The nanobody covered a mostly helical surface of the regulatory protein RecX from Mycobacterium ulcerans. At one side lay a patch of leucines and a threonine, next to a short loop bearing an arginine and a serine. Beyond them ran a helix presenting aspartates, aromatic rings and a polar far end.

The RecX sequence was: MTVSFPPPSTSEPSREEQARALCLRLLTARSRTRAELAGQLAKRGYPEDVGDRVLDRLTAVGLVDDADFAADWVQSRRANAGKSRRALAAELQAKGVDQDVIGTALAGLDAGAERGRAEQLVRTKLRREKLTEDDARVTRRLVAMLARRGYSQTVACEVVIAELAAERDRRRV

The starting nanobody, 115 residues long, was: QLQLVESGGGLVQAGGSMRLSCAASRNSIRNIMGWHRQAPGKQRELVAKIAIEITEYADSVKGRFTISRDNTKNTVYLQMNSLKVEDTAVYYCAALVNGHELSYWGQGTQVTVSS

This is the structural model for those sequences.
């Protein structure tokens, strides 16, 4: 198939060039999923066919890569926020990452590492806790904190009970 | 997960040139890539960074240093010209992932500029 290109006529950018420039500006600040960029283009009124051509080219050169985005997101959110497998899946789904891609990104997580992260979160919170409340109140609050991060109630309860006991032992006068 | 390997450091006379390389273990085009340096007894400082095509430089190296990227080799370069004794430092390659939430660092390469 032969494509005929018009000669460059002016410095005025085409709609496709404008769409590409927007995507590059957004990508300079941080990585984005294809769906996130498509949403920004649609919000600005770019036709879907123009947006798809831009996103296909950005994907071809590796500037858009949902698999790589998901892998980086999983590693980053685990390291900085202690999010569970369930929470990470929900976040990636909200960003429009395909389910097969999400599954691949989460495949390396194991229960031991997840539990260790929950233990660290609780330890950090307990360091700043006055422990003037009874243990039932402290436990409910910390289990709720872990539940909001997507940990199961069984893991959350086990971790909080063990860590609270250990913290009281460290503080014994 | 992302490994960075620096090369190209060594001894060079003042006024000379040197090129550092940073090979990434996978495609790094989506990352903000940078060179930092740490002189003895000083804090690590940003020297240059590149995000897609946008470059930034520390004032102390503007006009002398150039950061560039070869995406076919997953490699970032730091071309250093008109080297001064105060450029002596360990130079580290860094990749910033997802903004600044996660960073990867190389082990560093020594650059020594003799008078």
């Amino acid at each position: 198939m032969t494509v005929s290109f018009p000669p460059p006529s002016t410095s005025e950018p085409s709609r496709e060039e404008q769409a590409r420039a927007l995507c590059l500006r957004l990508l300079t600040a941080r990585s984005r999923t294809r769906a996130e960029l498509a949403g920004q283009l649609a919000k600005r009124g770019y036709p879907e066919d123009v947006g798809d051509r831009v996103l296909d080219r950005l994907t071809a050169v590796g500037l858009v890569d949902d698999a790589d985005f998901a892998a980086d997101w999983v590693q980053s959110r685990r390291a900085n926020a202690g999010k569970s497998r369930r929470a990470l899946a929900a976040e990636l789904q909200a960003k429009g990452v395909d389910q097969d891609v999400i599954g691949t990104a989460l495949a390396g997580l194991d229960a031991g590492a997840e539990r260790g992260r929950a233990e660290q979160l609780v330890r950090t919170k307990l360091r700043r806790e006055k422990l003037t409340e009874d243990d039932a109140r402290v436990t409910r609050r910390l289990v709720a904190m872990l539940a909001r991060r997507g940990y199961s109630q069984t893991v959350a309860c086990e971790v909080v009970i063990a860590e609270l006991a250990a913290e009281r032992d460290r503080r014994r006068v | 997960q992302l490994q960075l390997v620096e090369s190209g450091g060594g001894l060079v006379q003042a006024g000379g040139s040197m090129r550092l390389s940073c090979a990434a273990s996978r495609n790094s085009i989506r990352n903000i890539m940078g060179w930092h340096r740490q002189a003895p007894g000083k804090q690590r400082e940003l020297v240059a960074k590149i995000a897609i095509e946008i470059t930034e430089y520390a004032d102390s190296v503007k006009g002398r240093f150039t950061i560039s990227r070869d995406n076919t080799k997953n490699t970032v370069y730091l071309q250093m010209n008109s080297l001064k004794v105060e450029d002596t430092a360990v130079y580290y390659c860094a990749a910033l992932v997802n903004g600044h939430e996660l960073s990867y660092w190389g082990q560093g390469t020594q650059v020594t500029v003799s008078s």

Every structure and outcome here came from a computed view of the interface, and none was measured at the bench. Numbering is sequential along each chain, with no antibody scheme applied, and target residues are marked as RecX.

At the start, Ile29 of CDR1 lay against RecX Gly62 and Leu63, while the binder's Arg30 formed salt bridges with RecX Asp68 and Asp72. CDR2 covered the leucine patch, and CDR3 followed the helix from RecX Asp72 to RecX Asn80. Each round made substitutions in the best design so far, the template.

Round 1 put leucine in place of Ile29, threonine in place of Ile32 and arginine in place of Val97, and predicted affinity was similar to the template's. Leu29 kept the old packing, and Thr32 lost only a glancing touch on RecX Thr28. In CDR3, Arg97 paired with RecX Asp68 and Asp72, but the pose shifted and Glu101 lost its hydrogen bond to RecX Ser76. Gains and losses may have cancelled, and the template stayed.

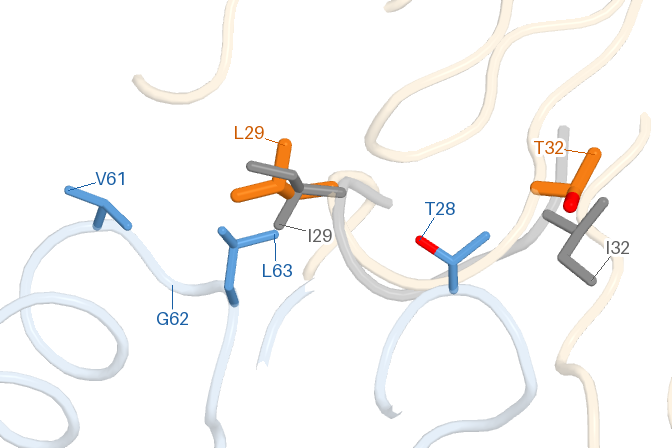
Leucine in place of Ile29 and threonine in place of Ile32, with old side chains gray, new ones orange, and RecX Thr28, Gly62 and Leu63 blue. Throughout, dashed lines are the polar contacts of just the one model drawn; a bond that most other predictions lack is treated as absent in the text.

The round 2 variant, with arginine in place of Ile32, leucine in place of Ile52 and phenylalanine in place of Asn98, was predicted to keep the template's affinity. Arg32 bonded to the backbone of RecX Ala29, and Leu52 remained on the leucine patch. Where Asn98 had met RecX Trp73, the ring also reached RecX Ser31, Phe69, Asp72 and Ser76. The contacts did not explain why this broader packing brought no gain, and nothing was carried forward.

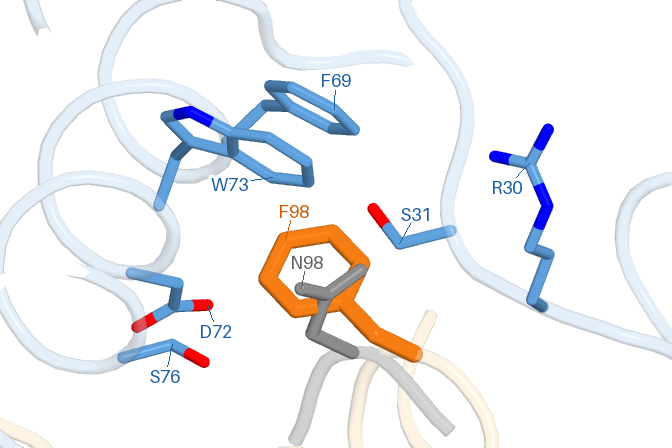
Phenylalanine in place of Asn98, with RecX Ser31, Phe69, Asp72 and Trp73.

In round 3, the modeled complex suggested that phenylalanine in place of Ala51, valine in place of Ile54 and phenylalanine in place of Leu102 left binding about the same. Phe51 extended the alanine's contact with RecX Thr28 to RecX Leu27 and Leu63, a natural setting for a hydrophobic ring. However, Val54 and Phe102 came away from the target in a shifted pose, and the binder's Arg30 lost its salt bridge to RecX Asp68. The template stood.

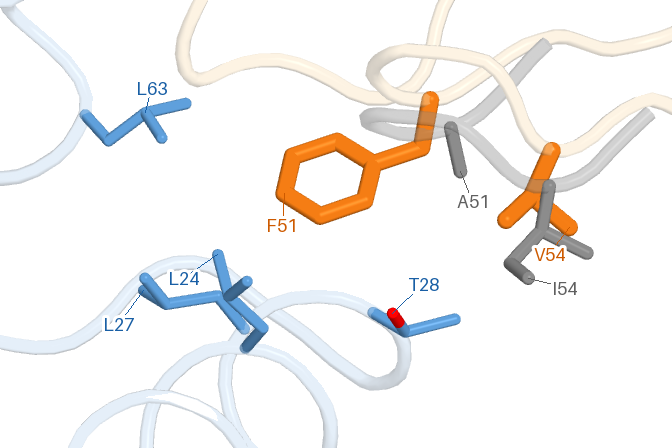
Phenylalanine in place of Ala51 and valine in place of Ile54, with RecX Leu27, Thr28 and Leu63.

Round 4 put tyrosine in place of Asn31, glutamate in place of Leu96 and glycine in place of Asn98, and predicted affinity was far higher than the template's. Asn31 had made no steady contact, whereas the longer Tyr31 lay against RecX Asp72 and hydrogen-bonded to it. Position 98 traded packing against RecX Trp73 for a backbone-to-backbone bond with RecX Ser31, perhaps because glycine allowed a closer approach. The pose moved, and Tyr104 also bonded to RecX Asp72, while Glu96, like the leucine, held nothing steadily. No substitution could be credited alone, and all three entered the template.

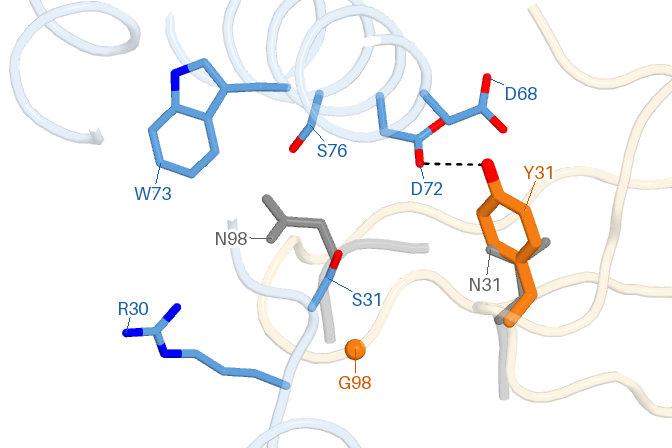
Glycine in place of Asn98 and tyrosine in place of Asn31, with RecX Ser31, Asp72 and Trp73.

The round 5 variant, with leucine in place of Ile52, valine in place of Ile54 and glycine in place of His100, was predicted to lose affinity. Leu52 kept RecX Leu63 but let go of RecX Leu27, and position 54 had no steady contact either way. His100 had rested against RecX Phe69 and Trp73, with its backbone bonded to RecX Ser76, and glycine kept none of this. The lost packing was a plausible cause, and the variant was dropped.

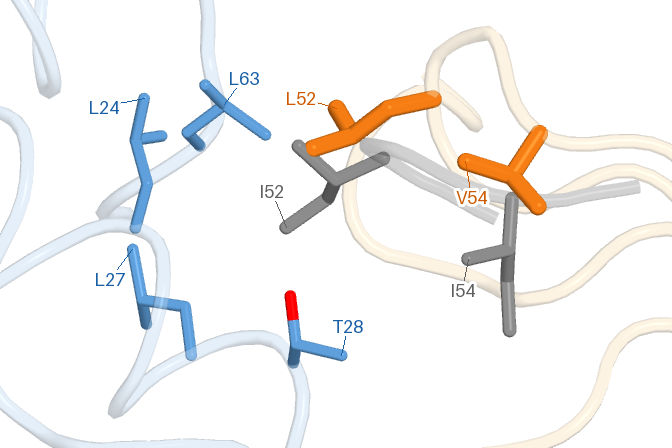
Leucine in place of Ile52 and valine in place of Ile54, with RecX Leu27, Thr28 and Leu63.

In round 6, the model suggested that lysine in place of Ile29, glutamine in place of the binder's Arg30 and lysine in place of Gly99 loosened binding greatly. Lys29 only grazed the loop that isoleucine had covered, and Lys99 found no partner. Neutral Gln30 touched RecX Ser31 but gave up the salt bridge to RecX Asp72 and the packing against RecX Leu63 and Asp68. Positive charge elsewhere apparently could not replace a well-placed arginine, and the template was retained.

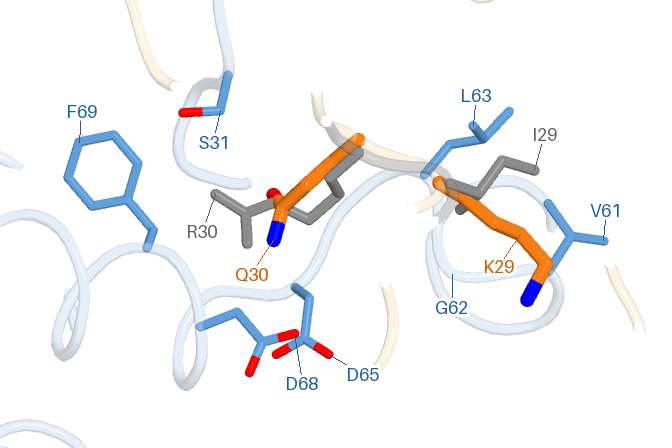
Glutamine in place of binder Arg30 and lysine in place of Ile29, with RecX Ser31, Gly62, Leu63 and Asp68.

Round 7 put serine in place of Ile29, histidine in place of Val97 and alanine in place of Tyr104, and predicted affinity was far lower. Ser29 exchanged packing for a hydrogen bond to the backbone of RecX Gly62, and His97 bonded to RecX Asp72. Ala104 lost the tyrosine's hold on that aspartate, while Leu102 slipped off RecX Asp72 and Gln75. The new polar contacts seemed a poor return for the lost packing, so the template did not change.

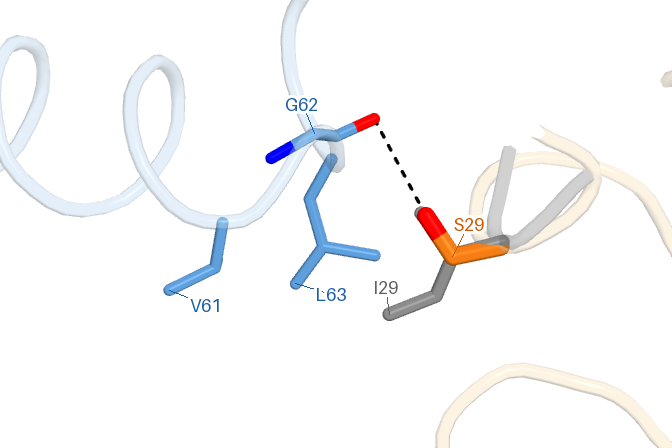
Serine in place of Ile29, with RecX Val61, Gly62 and Leu63.

The round 8 variant, with phenylalanine in place of Ala51, leucine in place of Ile52 and glycine in place of Val97, was predicted to gain affinity. Phe51 covered RecX Leu27, Thr28 and Leu63, where the template's alanine had no steady contact, and Leu52 kept only RecX Leu63. Position 97 left RecX Asp72 and bonded through its backbone to RecX Ser31. In the shifted pose, the binder's Arg30 regained its salt bridge to RecX Asp68, although Arg26 lost its own to RecX Asp72. Phe51 had made the same contacts in round 3 without a net gain, so its company probably mattered. This became the template.

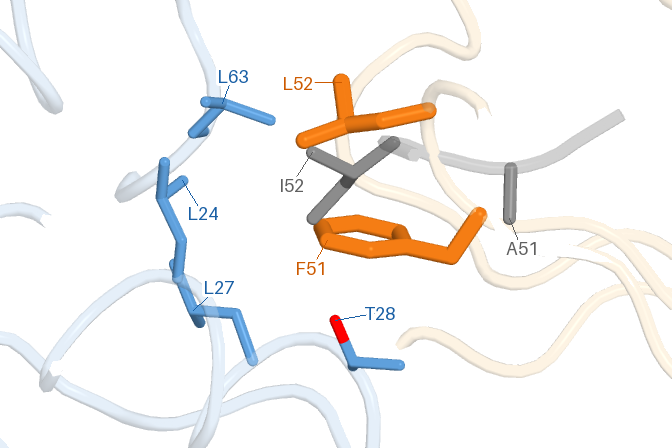
Leucine in place of Ile52 and phenylalanine in place of Ala51, with RecX Leu27, Thr28 and Leu63.

In round 9, the modeled complex suggested that valine in place of Ile54, alanine in place of Gly98 and tyrosine in place of Leu102 did not appreciably change binding. Val54 left RecX Thr28, and Ala98 swapped a backbone bond for packing against RecX Thr28 and Arg30. Tyr102 bonded to RecX Ser31 and Asp72, where leucine had hardly reached the target. The pose shifted and the binder's Arg30 lost its salt bridge to RecX Asp68, possibly offsetting those gains. None of the three was adopted.

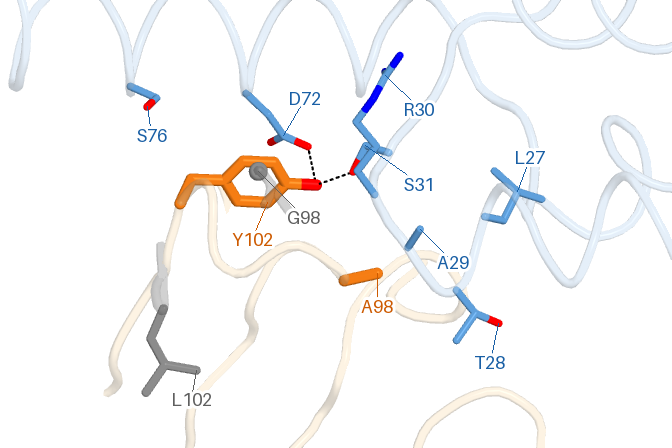
Alanine in place of Gly98 and tyrosine in place of Leu102, the old binder overlaid on the new pose, with RecX Thr28, Arg30, Ser31 and Asp72.

Round 10 put proline in place of Gly97 and aspartate in place of both His100 and Glu101, and predicted affinity was lower. Pro97 still bonded to RecX Ser31, and Asp100, like the histidine, only brushed the target. Asp101 kept the salt bridge to RecX Arg77 but lost the hydrogen bond to RecX Ser76. The cost may have lain partly in the altered pose, which took the binder's Arg30 off RecX Asp65 and broke its salt bridge to RecX Asp68. The template stayed.

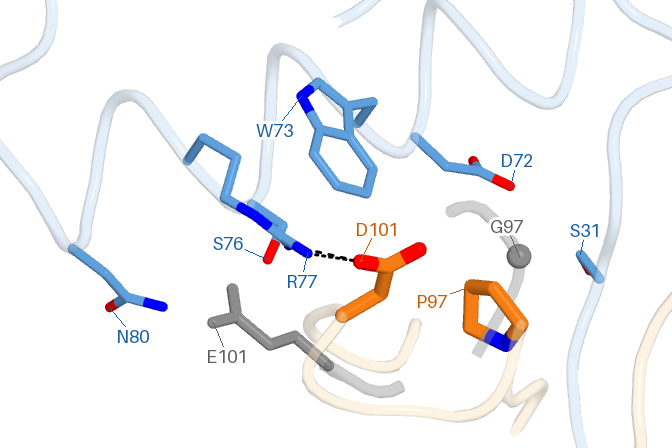
Proline in place of Gly97 and aspartate in place of Glu101, with RecX Ser31, Asp72, Ser76 and Arg77.

The round 11 variant, with serine in place of Tyr31, tyrosine in place of Glu101 and histidine in place of Ser103, was predicted to lose a great deal of affinity. It could not be placed reliably on RecX, so its contacts were unreadable. In the template, Tyr31 had bonded to RecX Asp68 and Asp72, Glu101 had engaged RecX Ser76 and Arg77, and Ser103 had skimmed the helix. Removing those anchors together may have been too much, and the variant was discarded.

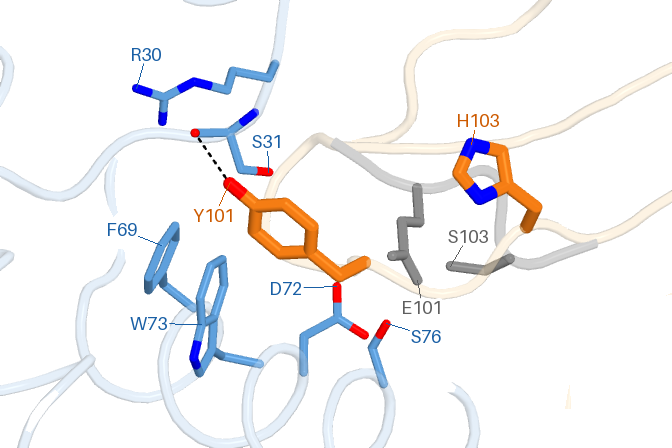
Tyrosine in place of Glu101 and histidine in place of Ser103, the old binder overlaid on the new pose, with RecX Asp72, Trp73 and Ser76.

In round 12, the model suggested that valine in place of Ile54, glycine in place of His100 and tyrosine in place of Leu102 tightened binding. The substituted residues explained little, since Val54 stayed on RecX Thr28 and the other two remained marginal. Nearby, however, the backbones of Gly98 and Gly99 gained hydrogen bonds to RecX Arg77, and Glu101 packed against it. An unbroken glycine run may have let CDR3 settle around that arginine. Unlike in round 5, His100 had little contact to lose, which could explain the different result. All three joined the template.

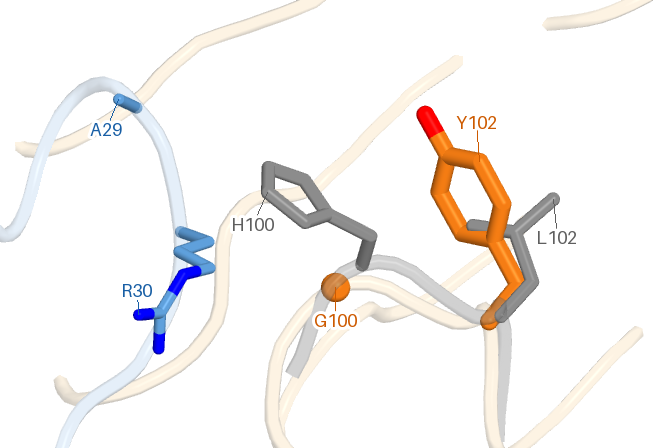
Glycine in place of His100 and tyrosine in place of Leu102, with RecX Ala29 and Arg30.

Round 13 put proline in place of Ile32, aspartate in place of Glu96 and alanine in place of Gly98, and predicted affinity was far lower. By now Ile32 and Glu96 both lay against RecX Arg30, and Glu96 also bonded to RecX Ser31. Neither proline nor the shorter aspartate kept these contacts. Ala98 met RecX Asp72 and Trp73 but lost the backbone bonds to RecX Ser31 and Arg77. Alanine had been tolerated there in round 9, so either its companions or the remodeled loop probably made the difference. The template stood.

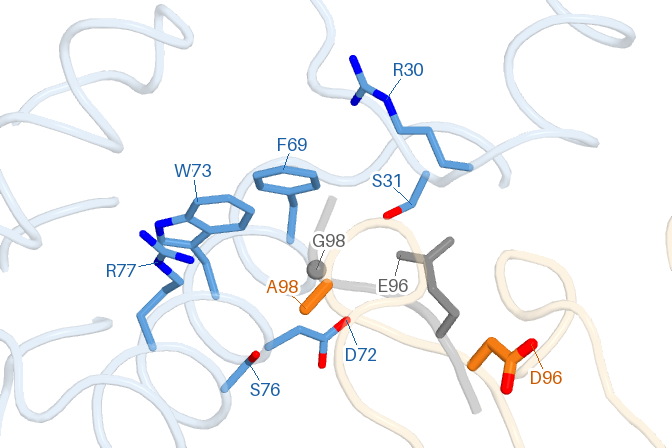
Alanine in place of Gly98 and aspartate in place of Glu96, with RecX Arg30, Ser31, Trp73 and Arg77.

The round 14 variant, with arginine in place of Gly97, methionine in place of Gly98 and glutamine in place of Glu101, was predicted to lose affinity heavily. Arg97 gave up the bond to RecX Ser31 and touched RecX Asp72 without forming a salt bridge. Met98 lay against RecX Thr28 and Arg30 and still bonded to RecX Ser31, but both it and Gln101 lost RecX Arg77. The pose shifted, perhaps to accommodate the bulk, and the binder's Arg30 came off RecX Leu63 and Asp65. Nothing was kept.

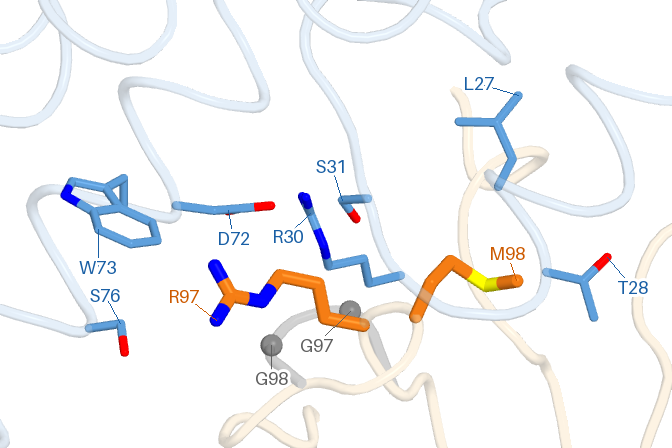
Methionine in place of Gly98 and arginine in place of Gly97, the old binder overlaid on the new pose, with RecX Thr28, Arg30, Ser31 and Asp72.

In round 15, the modeled complex suggested that asparagine in place of Glu96, valine in place of Gly99 and glutamine in place of Glu101 loosened binding. Asn96 lost the glutamate's hold on RecX Arg30 and Ser31, and Val99 lost the backbone bonds to RecX Ser31 and Arg77. As the pose changed, position 101 moved from RecX Arg77 to RecX Arg30. Neutral amides and a branched side chain probably suited this basic surface less well, and the template remained.

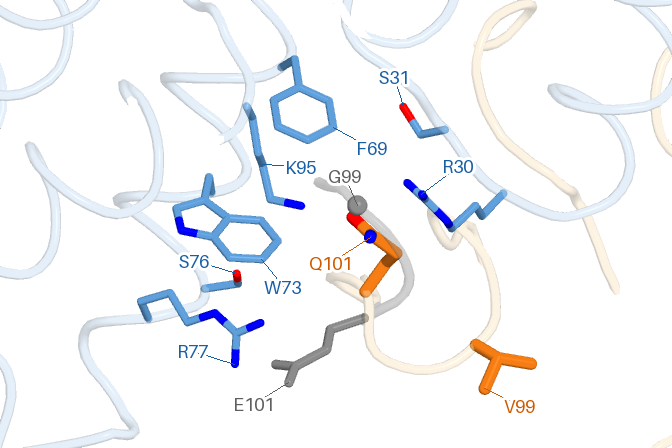
Glutamine in place of Glu101 and valine in place of Gly99, with RecX Arg30, Ser31 and Arg77.

The best design was therefore the one from round 12, which combined the substitutions of rounds 4, 8 and 12. Its interface was modeled with confidence, and it was predicted to bind far better than the start.

Its sequence was: QLQLVESGGGLVQAGGSMRLSCAASRNSIRYIMGWHRQAPGKQRELVAKIFLEVTEYADSVKGRFTISRDNTKNTVYLQMNSLKVEDTAVYYCAAEGGGGEYSYWGQGTQVTVSS

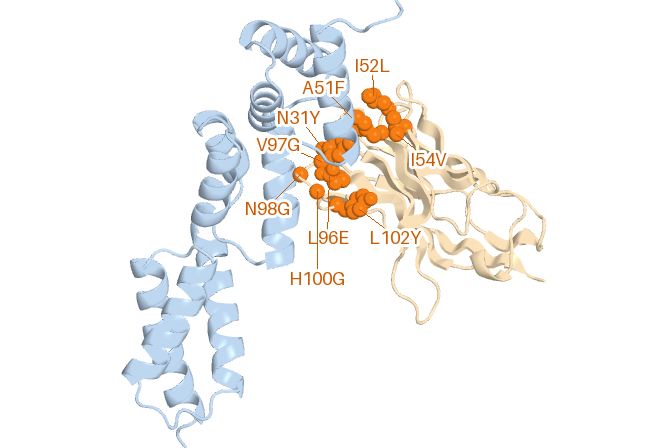
The whole final complex, with RecX pale blue, the nanobody pale orange and the side chains that differ from the start as orange spheres.

Taken together, the predictions favored positive charge and hydrogen-bond donors facing RecX Asp68 and Asp72, supplied by the binder's Arg26, Arg30, Tyr31 and Tyr104. They favored hydrophobic side chains over RecX Leu27, Thr28, Gly62 and Leu63, supplied by the binder's Ile29, Phe51, Leu52 and Val54. In CDR3 they favored glutamates at 96 and 101 flanking glycines from 97 to 100, with the loop's backbone bonding to RecX Ser31 and Arg77. They disfavored variants that made position 29 polar, removed the binder's Arg30, Tyr31 or Tyr104, shortened or neutralized the glutamates, or added side chains to the completed glycine run. Because the substitutions always came in groups, these preferences applied to combinations more securely than to any single residue.